Designing a minibinder against the flagellar protein FliD

How can one small protein cover oily side chains, answer charges of both signs and satisfy exposed backbone groups, all on the same surface? This is the problem posed by a site on FliD, a flagellar hook-associated protein from Gammaproteobacteria. Each polar group the binder buries gives up water and needs a partner in return, while nonpolar groups need a close fit. All structures and binding effects described here come from computation, and none has been measured.

The target sequence, which may be one domain of the protein: MDDSAAYGDYYQWGRAKDGHQSSTSSGTQTPSSGIVSGNSEFIYGRGDWTTADSSGALRIAAWADGGKNDICPAGFSVPTKVDLDAETSNITDLSSAASSFLRIPASGFRDNSSNSSRLLNQGDAALLWARNIVLGRSDYSHVLSIKPPRGFSGGAVIGEYQRTSGLNVRCIRDKI

The starting binder, 64 residues long: MLEYRGGEVNEERQTVRFQDEDGITQTYKVENLRILEETPERTVVEFTYRGRTYTVVFRYERRR

Modelled complex:
Amino acid sequence: MDDSAAYGDYYQWGRAKDGHQSSTSSGTQTPSSGIVSGNSEFIYGRGDWTTADSSGALRIAAWADGGKNDICPAGFSVPTKVDLDAETSNITDLSSAASSFLRIPASGFRDNSSNSSRLLNQGDAALLWARNIVLGRSDYSHVLSIKPPRGFSGGAVIGEYQRTSGLNVRCIRDKI
Amino acid sequence: MLEYRGGEVNEERQTVRFQDEDGITQTYKVENLRILEETPERTVVEFTYRGRTYTVVFRYERRR
């Protein structure tokens, strides 16, 4: 499994590989009016990068294998949280993530706040998008968060994060 | 003592839910959850997670 394909890329949730995912893309605070943005800028300063599809249902479909925003090779998909839970059941920290079958690097994330060019926590966190919305919470989608333990917290936990955050994606082979 | 900004405690579901320092909201299913203190400024809870017992403070910012 080649994890380097997404290592330098930081995708906004449900968005196509349109150039924004480059760690050096320019930023804008102007949200897209659709789920296909038509530009290459990282859209920051809000919880969601588009004014369309507030539920996220269209982007779940768009990010599916063969969907209009699909960023994975044919036969692979952006995983659901169920897929990630199944594939990461033995991952407890950054070391076990990096040595796992998925080879999950501590990529960190790209900040969605007022300074959109910042990459944070590289080497200190692995954050991967899941192809899931958070029911009852617009602007959020599910993420696999892997961090060093801090008391009871940390480790590998499915969380919720704003859709404008730039996160890695780990494509997983489609099940038969 | 472990402290987190904000947080939701659900004794019925036995969960603690909080936003971490990076803005990621995480929910933990715990055991033996008890609220030890609950004020507008903070909630102090005790629970067991993965075989260890923790005392955790969730602090709240004034909203209005």

The target presents a glycine-rich loop containing F152, a strand running from A156 to Y161, and nearby side chains including R137, Y140 and K147. The binder meets these mainly with strands of its own. Each round mutates the reference, meaning the best design so far, and is compared with it. All mutations are in the binder.

Round 1. What does L2A/E3F/D20N/I24V do? L2 rests on the target's G151 and F152, E3 has no steady contact, D20 forms a salt bridge with target K147, and I24 lies against target L127 and Y161. Predicted affinity falls sharply, and the variant has no reliable bound structure. Shortening two nonpolar side chains and neutralizing a paired charge could each be costly, but their effects cannot be separated.

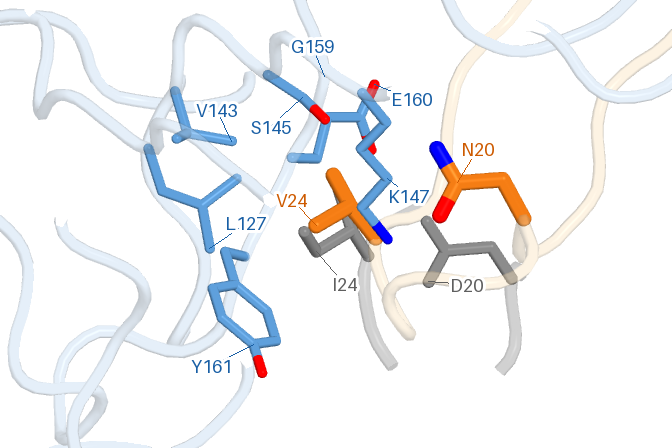
I24V and D20N near target L127, K147 and Y161, with the designs superimposed, old side chains in gray, new ones in orange and target residues in blue. In every panel, a dashed line is a polar contact in that particular model; a bond that most other predictions lack is treated as absent in the text.

Round 2. The binder's F47 is one of several residues gathered around target F152, so what follows from F47L alone? Predicted affinity falls, and the binder's placement becomes uncertain. Leucine is still hydrophobic, but in these surroundings it probably covers the target's ring less fully than phenylalanine does.

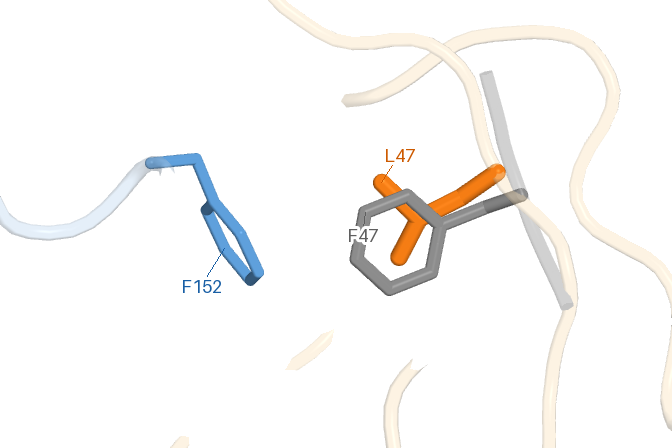
F47L beside target F152.

Round 3. How does Q26E/F47W/Y49L fare? Q26 hydrogen-bonds to the target's S145 and touches V157, while F47 and Y49 both contact F152. There is a large fall in predicted affinity, with no trustworthy model of the complex. Glutamate may put a charge where a neutral amide fits better, or the two other mutations may misshape the pocket for F152.

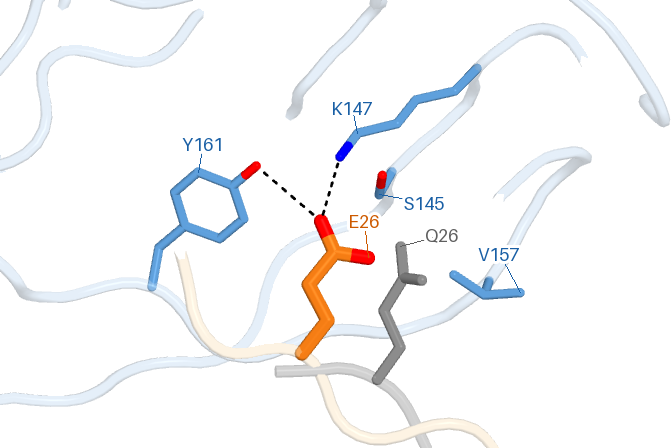
Q26E among target S145, K147, V157 and Y161.

Round 4. What is the effect of D22F? From a binder loop, D22 touches the target's F109, hydrogen-bonds to N121 and the backbone of Y161, and forms a salt bridge with K147. Predicted affinity falls, and no binding mode emerges clearly. A phenyl ring could in principle suit F109, but it can replace neither the charge nor the side-chain hydrogen bonding of aspartate, which likely matter more here.

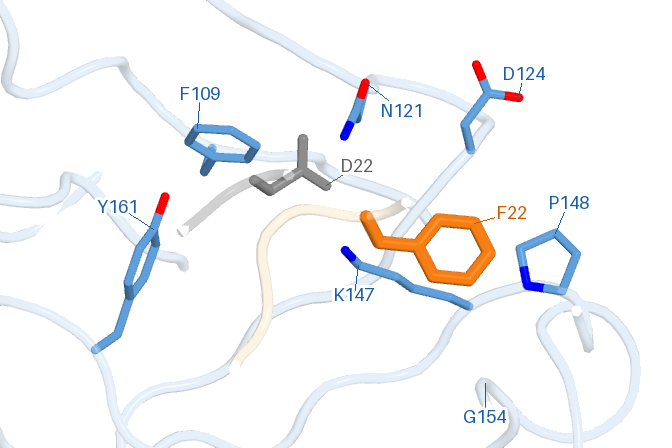
D22F near target F109, N121, K147 and Y161, with the designs superimposed.

Round 5. What happens with V16A/D20Y/I24T/Y54F? On the target, V16 contacts F152, D20 pairs with K147, I24 covers L127 and Y161, and Y54 lies over G151 and F152. Predicted affinity falls a long way, leaving the complex poorly defined. The set removes a negative charge, a hydroxyl and some nonpolar bulk, and any of these losses might contribute.

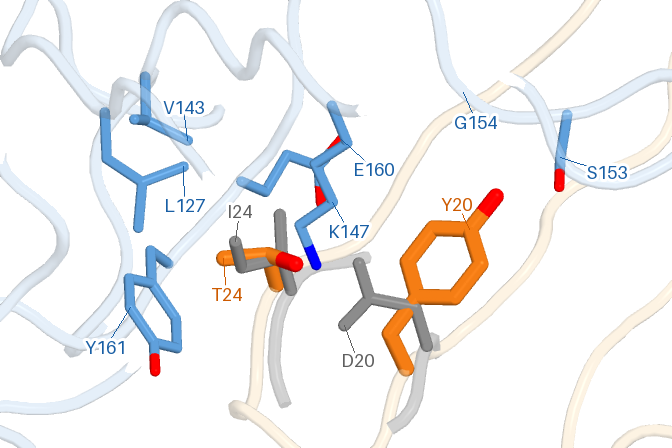
I24T and D20Y near target L127, K147 and Y161, with the designs superimposed.

Round 6. R17 forms a salt bridge with the target's E160 but also sits near the like charge of R137, and I24 contacts L127 and Y161. What comes of R17K/I24P? A steep fall in predicted affinity follows, without a dependable bound structure. Lysine preserves the charge, so proline is the likelier cause, though it is not tested alone. It lacks a backbone NH and tends to distort strands, and here it adjoins binder T25, which pairs with the target's backbone.

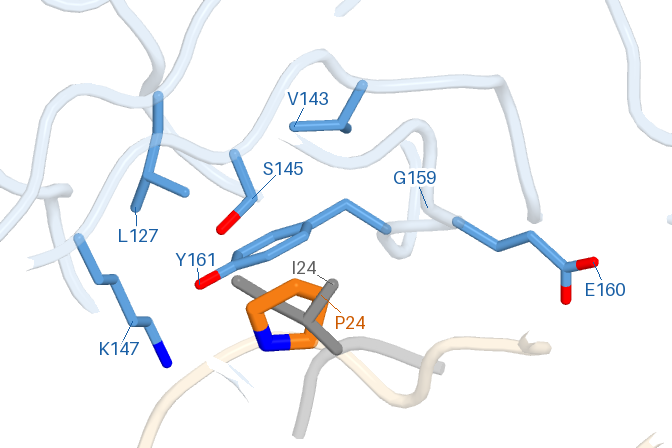
I24P near target L127, G159, E160 and Y161.

Round 7. How does the binder respond to D22A/F47M? D22 engages the target's F109, N121, K147 and Y161, and F47 contacts F152. Predicted affinity falls heavily, and the binder cannot be placed with confidence. Alanine offers no carboxylate and methionine trades a rigid ring for a flexible chain, so two parts of the interface may weaken together.

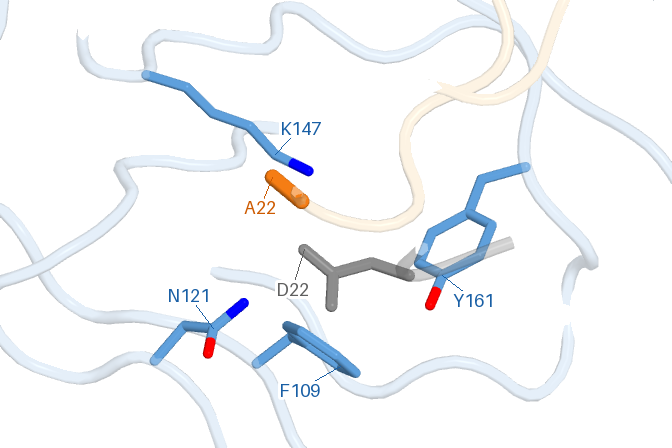
D22A near target F109, N121, K147 and Y161, with the designs superimposed.

Round 8. What does E21K/D22S/T25W/Y54I bring? E21 only grazes the target's K147, with which D22 forms a salt bridge. T25 hydrogen-bonds to target R137 and pairs backbone to backbone with E160, and Y54 covers G151 and F152. The fall in predicted affinity is large, and the bound arrangement is unresolved. Removing two acids and adding a lysine beside K147 is plausibly unfavorable, but the result says little about any one mutation.

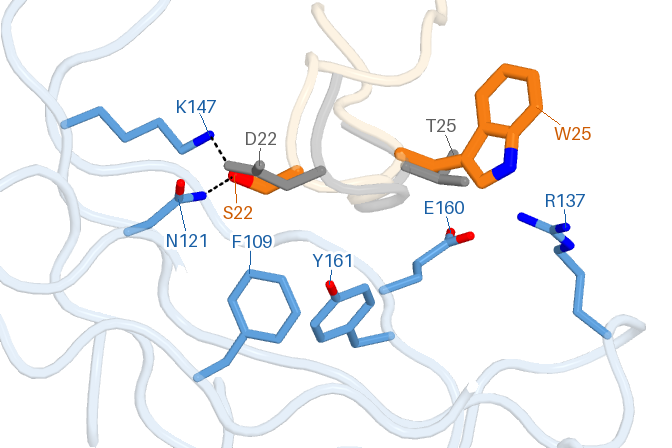
D22S and T25W near target N121, R137, K147 and E160.

Round 9. Where does Y4N/I24R lead? Y4 touches the target's F152 and hydrogen-bonds to S153, while I24 sits on L127 and Y161. Predicted affinity falls far below that of the reference, and no convincing complex forms in the model. Arginine would bring a positive charge onto a nonpolar patch near target K147, a likely penalty, although Y4N may contribute.

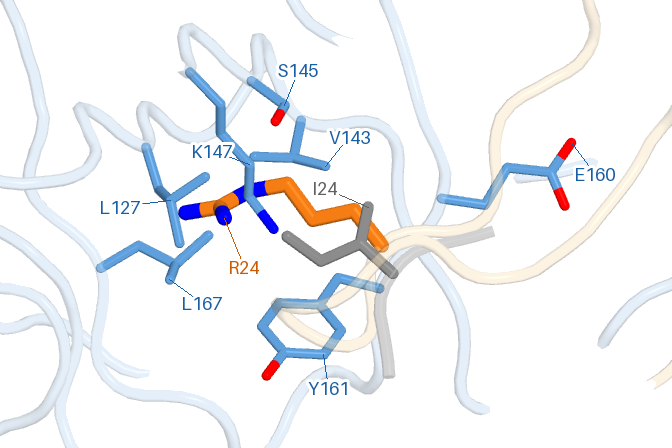
I24R near target L127, K147 and Y161, with the designs superimposed.

Round 10. With Y54 lying against the target's G151 and F152, what does Y54I do on its own? Predicted affinity falls sharply, and the binder's position is again uncertain. Glycine leaves the target's backbone exposed, and a flat ring probably covers it better than a short, branched side chain can. This mutation could by itself account for round 8.

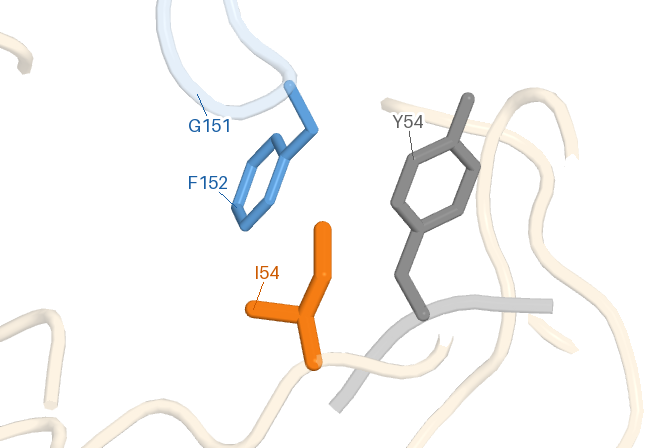
Y54I beside target G151 and F152.

Round 11. What does T25I do? T25 hydrogen-bonds to the target's R137 and pairs with the backbone of E160. Predicted affinity rises, and the variant becomes the reference. I25 keeps the backbone pairing and now nestles against target Y140 and E160. The bond to R137 is gone, as is the one between binder Q26 and target S145. Burying nonpolar surface appears to be worth more here than hydrogen bonds that water can also supply, and isoleucine, like threonine, suits a strand.

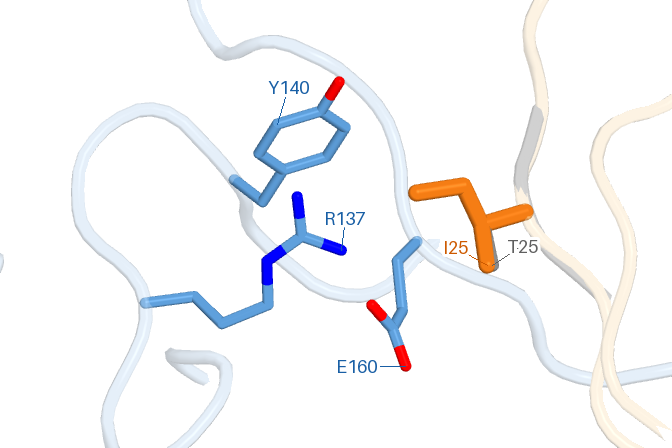
T25I among target R137, Y140 and E160.

Round 12. How does I35V/F47L/Y49R/V57N compare? F47 and Y49 contact target F152, whereas I35 and V57 have no steady contact. Predicted affinity rises, so all four mutations carry forward. L47 and R49 both touch F152, and R49 also hydrogen-bonds to the backbone of target F152 and G154. V35 and N57 stay off the target. Elsewhere, binder E21 forms a salt bridge with K147, R50 reaches P149, and Q26 regains S145 but leaves V157, while Y4 loses S153. Arginine's long chain and hydrogen-bond donors suit exposed backbone carbonyls. Since F47L alone lowers predicted affinity in round 2, its effect may depend on its neighbors or simply be outweighed.

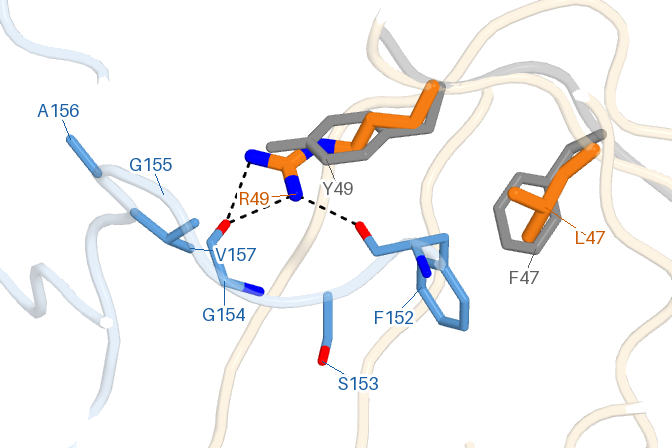
Y49R and F47L beside target F152, S153 and G154, with the designs superimposed.

Round 13. Y4 now touches just F152 on the target, and neither V44 nor R59 makes a steady contact. What results from Y4E/V44I/R59F? The outcome is a rise in predicted affinity, and this design takes over as the reference. E4 still touches F152, while I44 and F59 remain away from the target. The contacts do not explain the gain, but they show that position 4 can do without a ring in this setting.

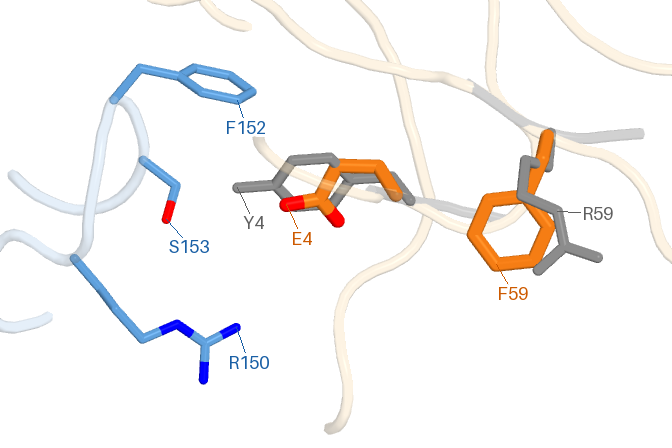
Y4E and R59F, shown with target R150, F152 and S153.

Round 14. What follows from F18K/I25F? F18 contacts the target's F152, and I25 lies on Y140 and E160 while pairing with the E160 backbone. Predicted affinity rises, and both mutations enter the reference. F25 keeps those contacts and adds target R137, whereas K18 has no steady partner. Binder F58 now reaches F152, R50 hydrogen-bonds to that residue's backbone, and Q26 returns to V157. Meanwhile L2 loses F152 and Y28 loses G154. A ring can lie favorably against both arginine and tyrosine, and F58 may make up for F18, but neither mutation can be credited alone.

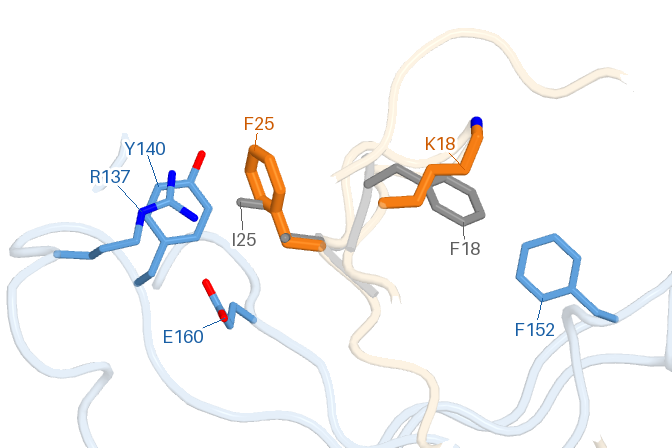
I25F and F18K, shown with target R137, Y140, F152 and E160.

Round 15. How does E4I/L47R/R49K fare? E4 and L47 touch target F152, and R49 hydrogen-bonds to the backbone of F152 and G154. Predicted affinity falls steeply, and the model offers no reliable complex. Arginine at 47 may bury a charge in the nonpolar pocket, and lysine at 49 may not span both backbone sites. The part played by E4I is unknown.

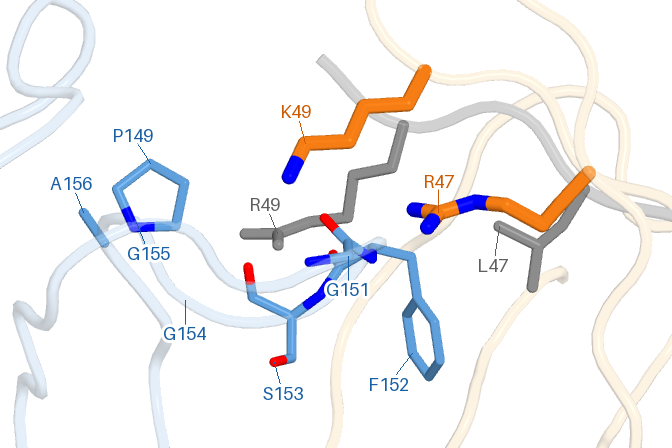
R49K and L47R near target F152, S153 and G154, with the designs superimposed.

Round 16. Both L47 and V56 press against the target's F152, so what does L47Q/V56A do? A large fall in predicted affinity results, with the binding mode left in doubt. One mutation makes the pocket more polar and the other removes part of its wall, which together probably leave the ring poorly enclosed.

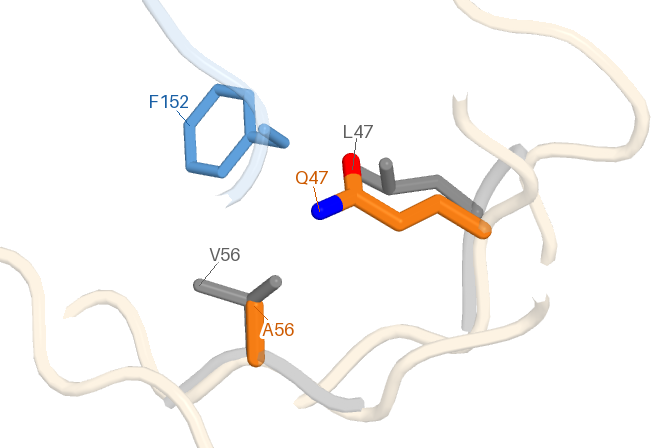
L47Q and V56A beside target F152, with the designs superimposed.

Round 17. What is the effect of R49Q, given that R49 hydrogen-bonds to the target backbone at F152 and G154? Predicted affinity falls. Q49 touches F152 and keeps the bond to its backbone, but does not reach G154. Binder R50 also loses its bond to F152, and L2 shifts from G151 to F152. The shorter, neutral amide seems less able to hold this loop, which supports a role for R49 in round 12.

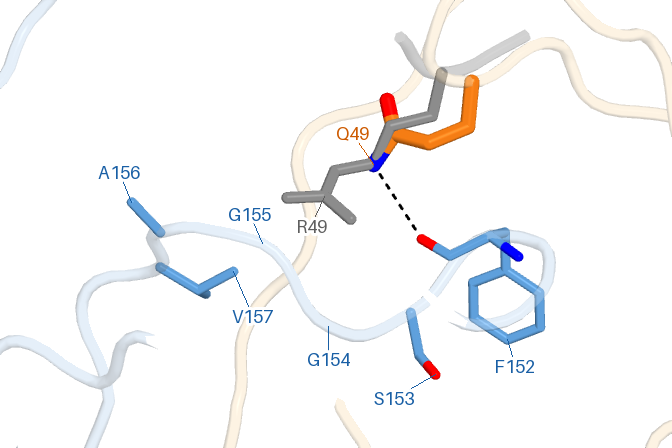
R49Q beside target F152, S153 and G154.

Round 18. What happens with D20G/D22P/F25K/Y54N? D20 and D22 pair with the target's K147, and D22 also engages F109, N121 and Y161. F25 covers R137, Y140 and E160, while Y54 lies on G151 and F152 and hydrogen-bonds to the G151 backbone. Predicted affinity falls greatly, and no credible bound structure remains. Losing both acids and both rings, and placing a lysine near R137, probably disrupts several regions at once.

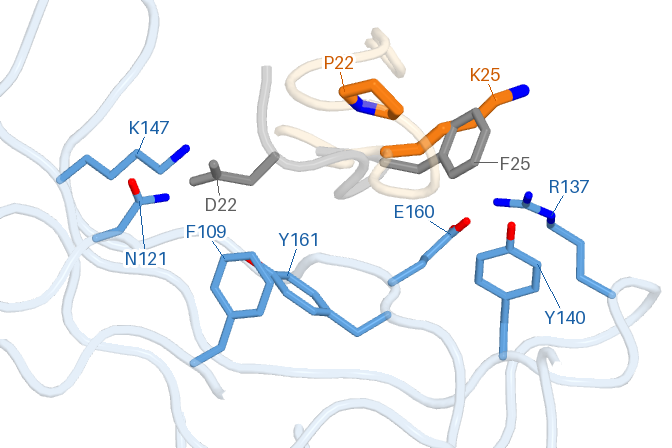
F25K and D22P near target N121, R137, Y140, K147 and E160.

The best design overall is the one from round 14. It carries Y4E/F18K/T25F/I35V/V44I/F47L/Y49R/V57N/R59F, its interface is modelled with confidence, and its predicted affinity is far above that of the starting binder.

Its sequence: MLEERGGEVNEERQTVRKQDEDGIFQTYKVENLRVLEETPERTIVELTRRGRTYTVNFFYERRR

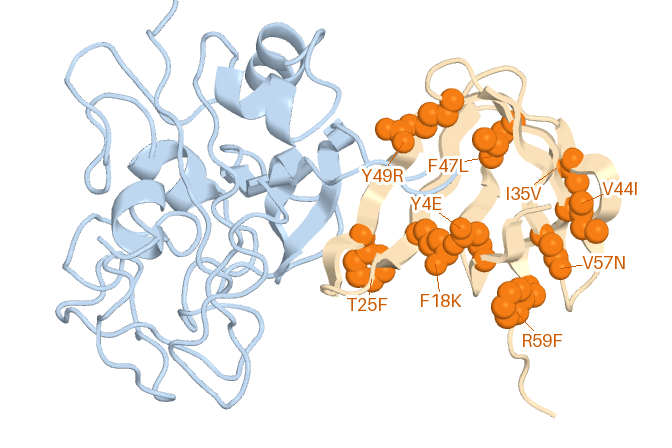
The final complex, with the target in pale blue, the binder in pale orange and the side chains that differ from the start as orange spheres.

What, then, does this target want? Around its F152, the predictions favor a largely nonpolar pocket, supplied by binder V16, Y28, L47, Y54, V56 and F58. Position 54 appears to need a flat ring, while the rings at 4, 18 and 47 can be given up in the right combinations. For the backbone of the same target loop, the predictions favor long hydrogen-bond donors: arginine does better than glutamine at binder position 49, and R50 adds further bonds.

Along the target's strand, the favored design pairs the backbones of binder F25 and T27 with E160 and I158. Position 25 does best with a hydrophobic side chain facing target Y140, and I24 covers L127 and Y161. Binder D20 and D22 answer the charge of K147. The evidence is more direct for D22, since positions 20 and 24 are only ever changed alongside others.

The predictions argue against removing those acids, putting proline or a charge at position 24, making position 47 polar, or shrinking the pocket around F152, though most of these warnings rest on combined mutations.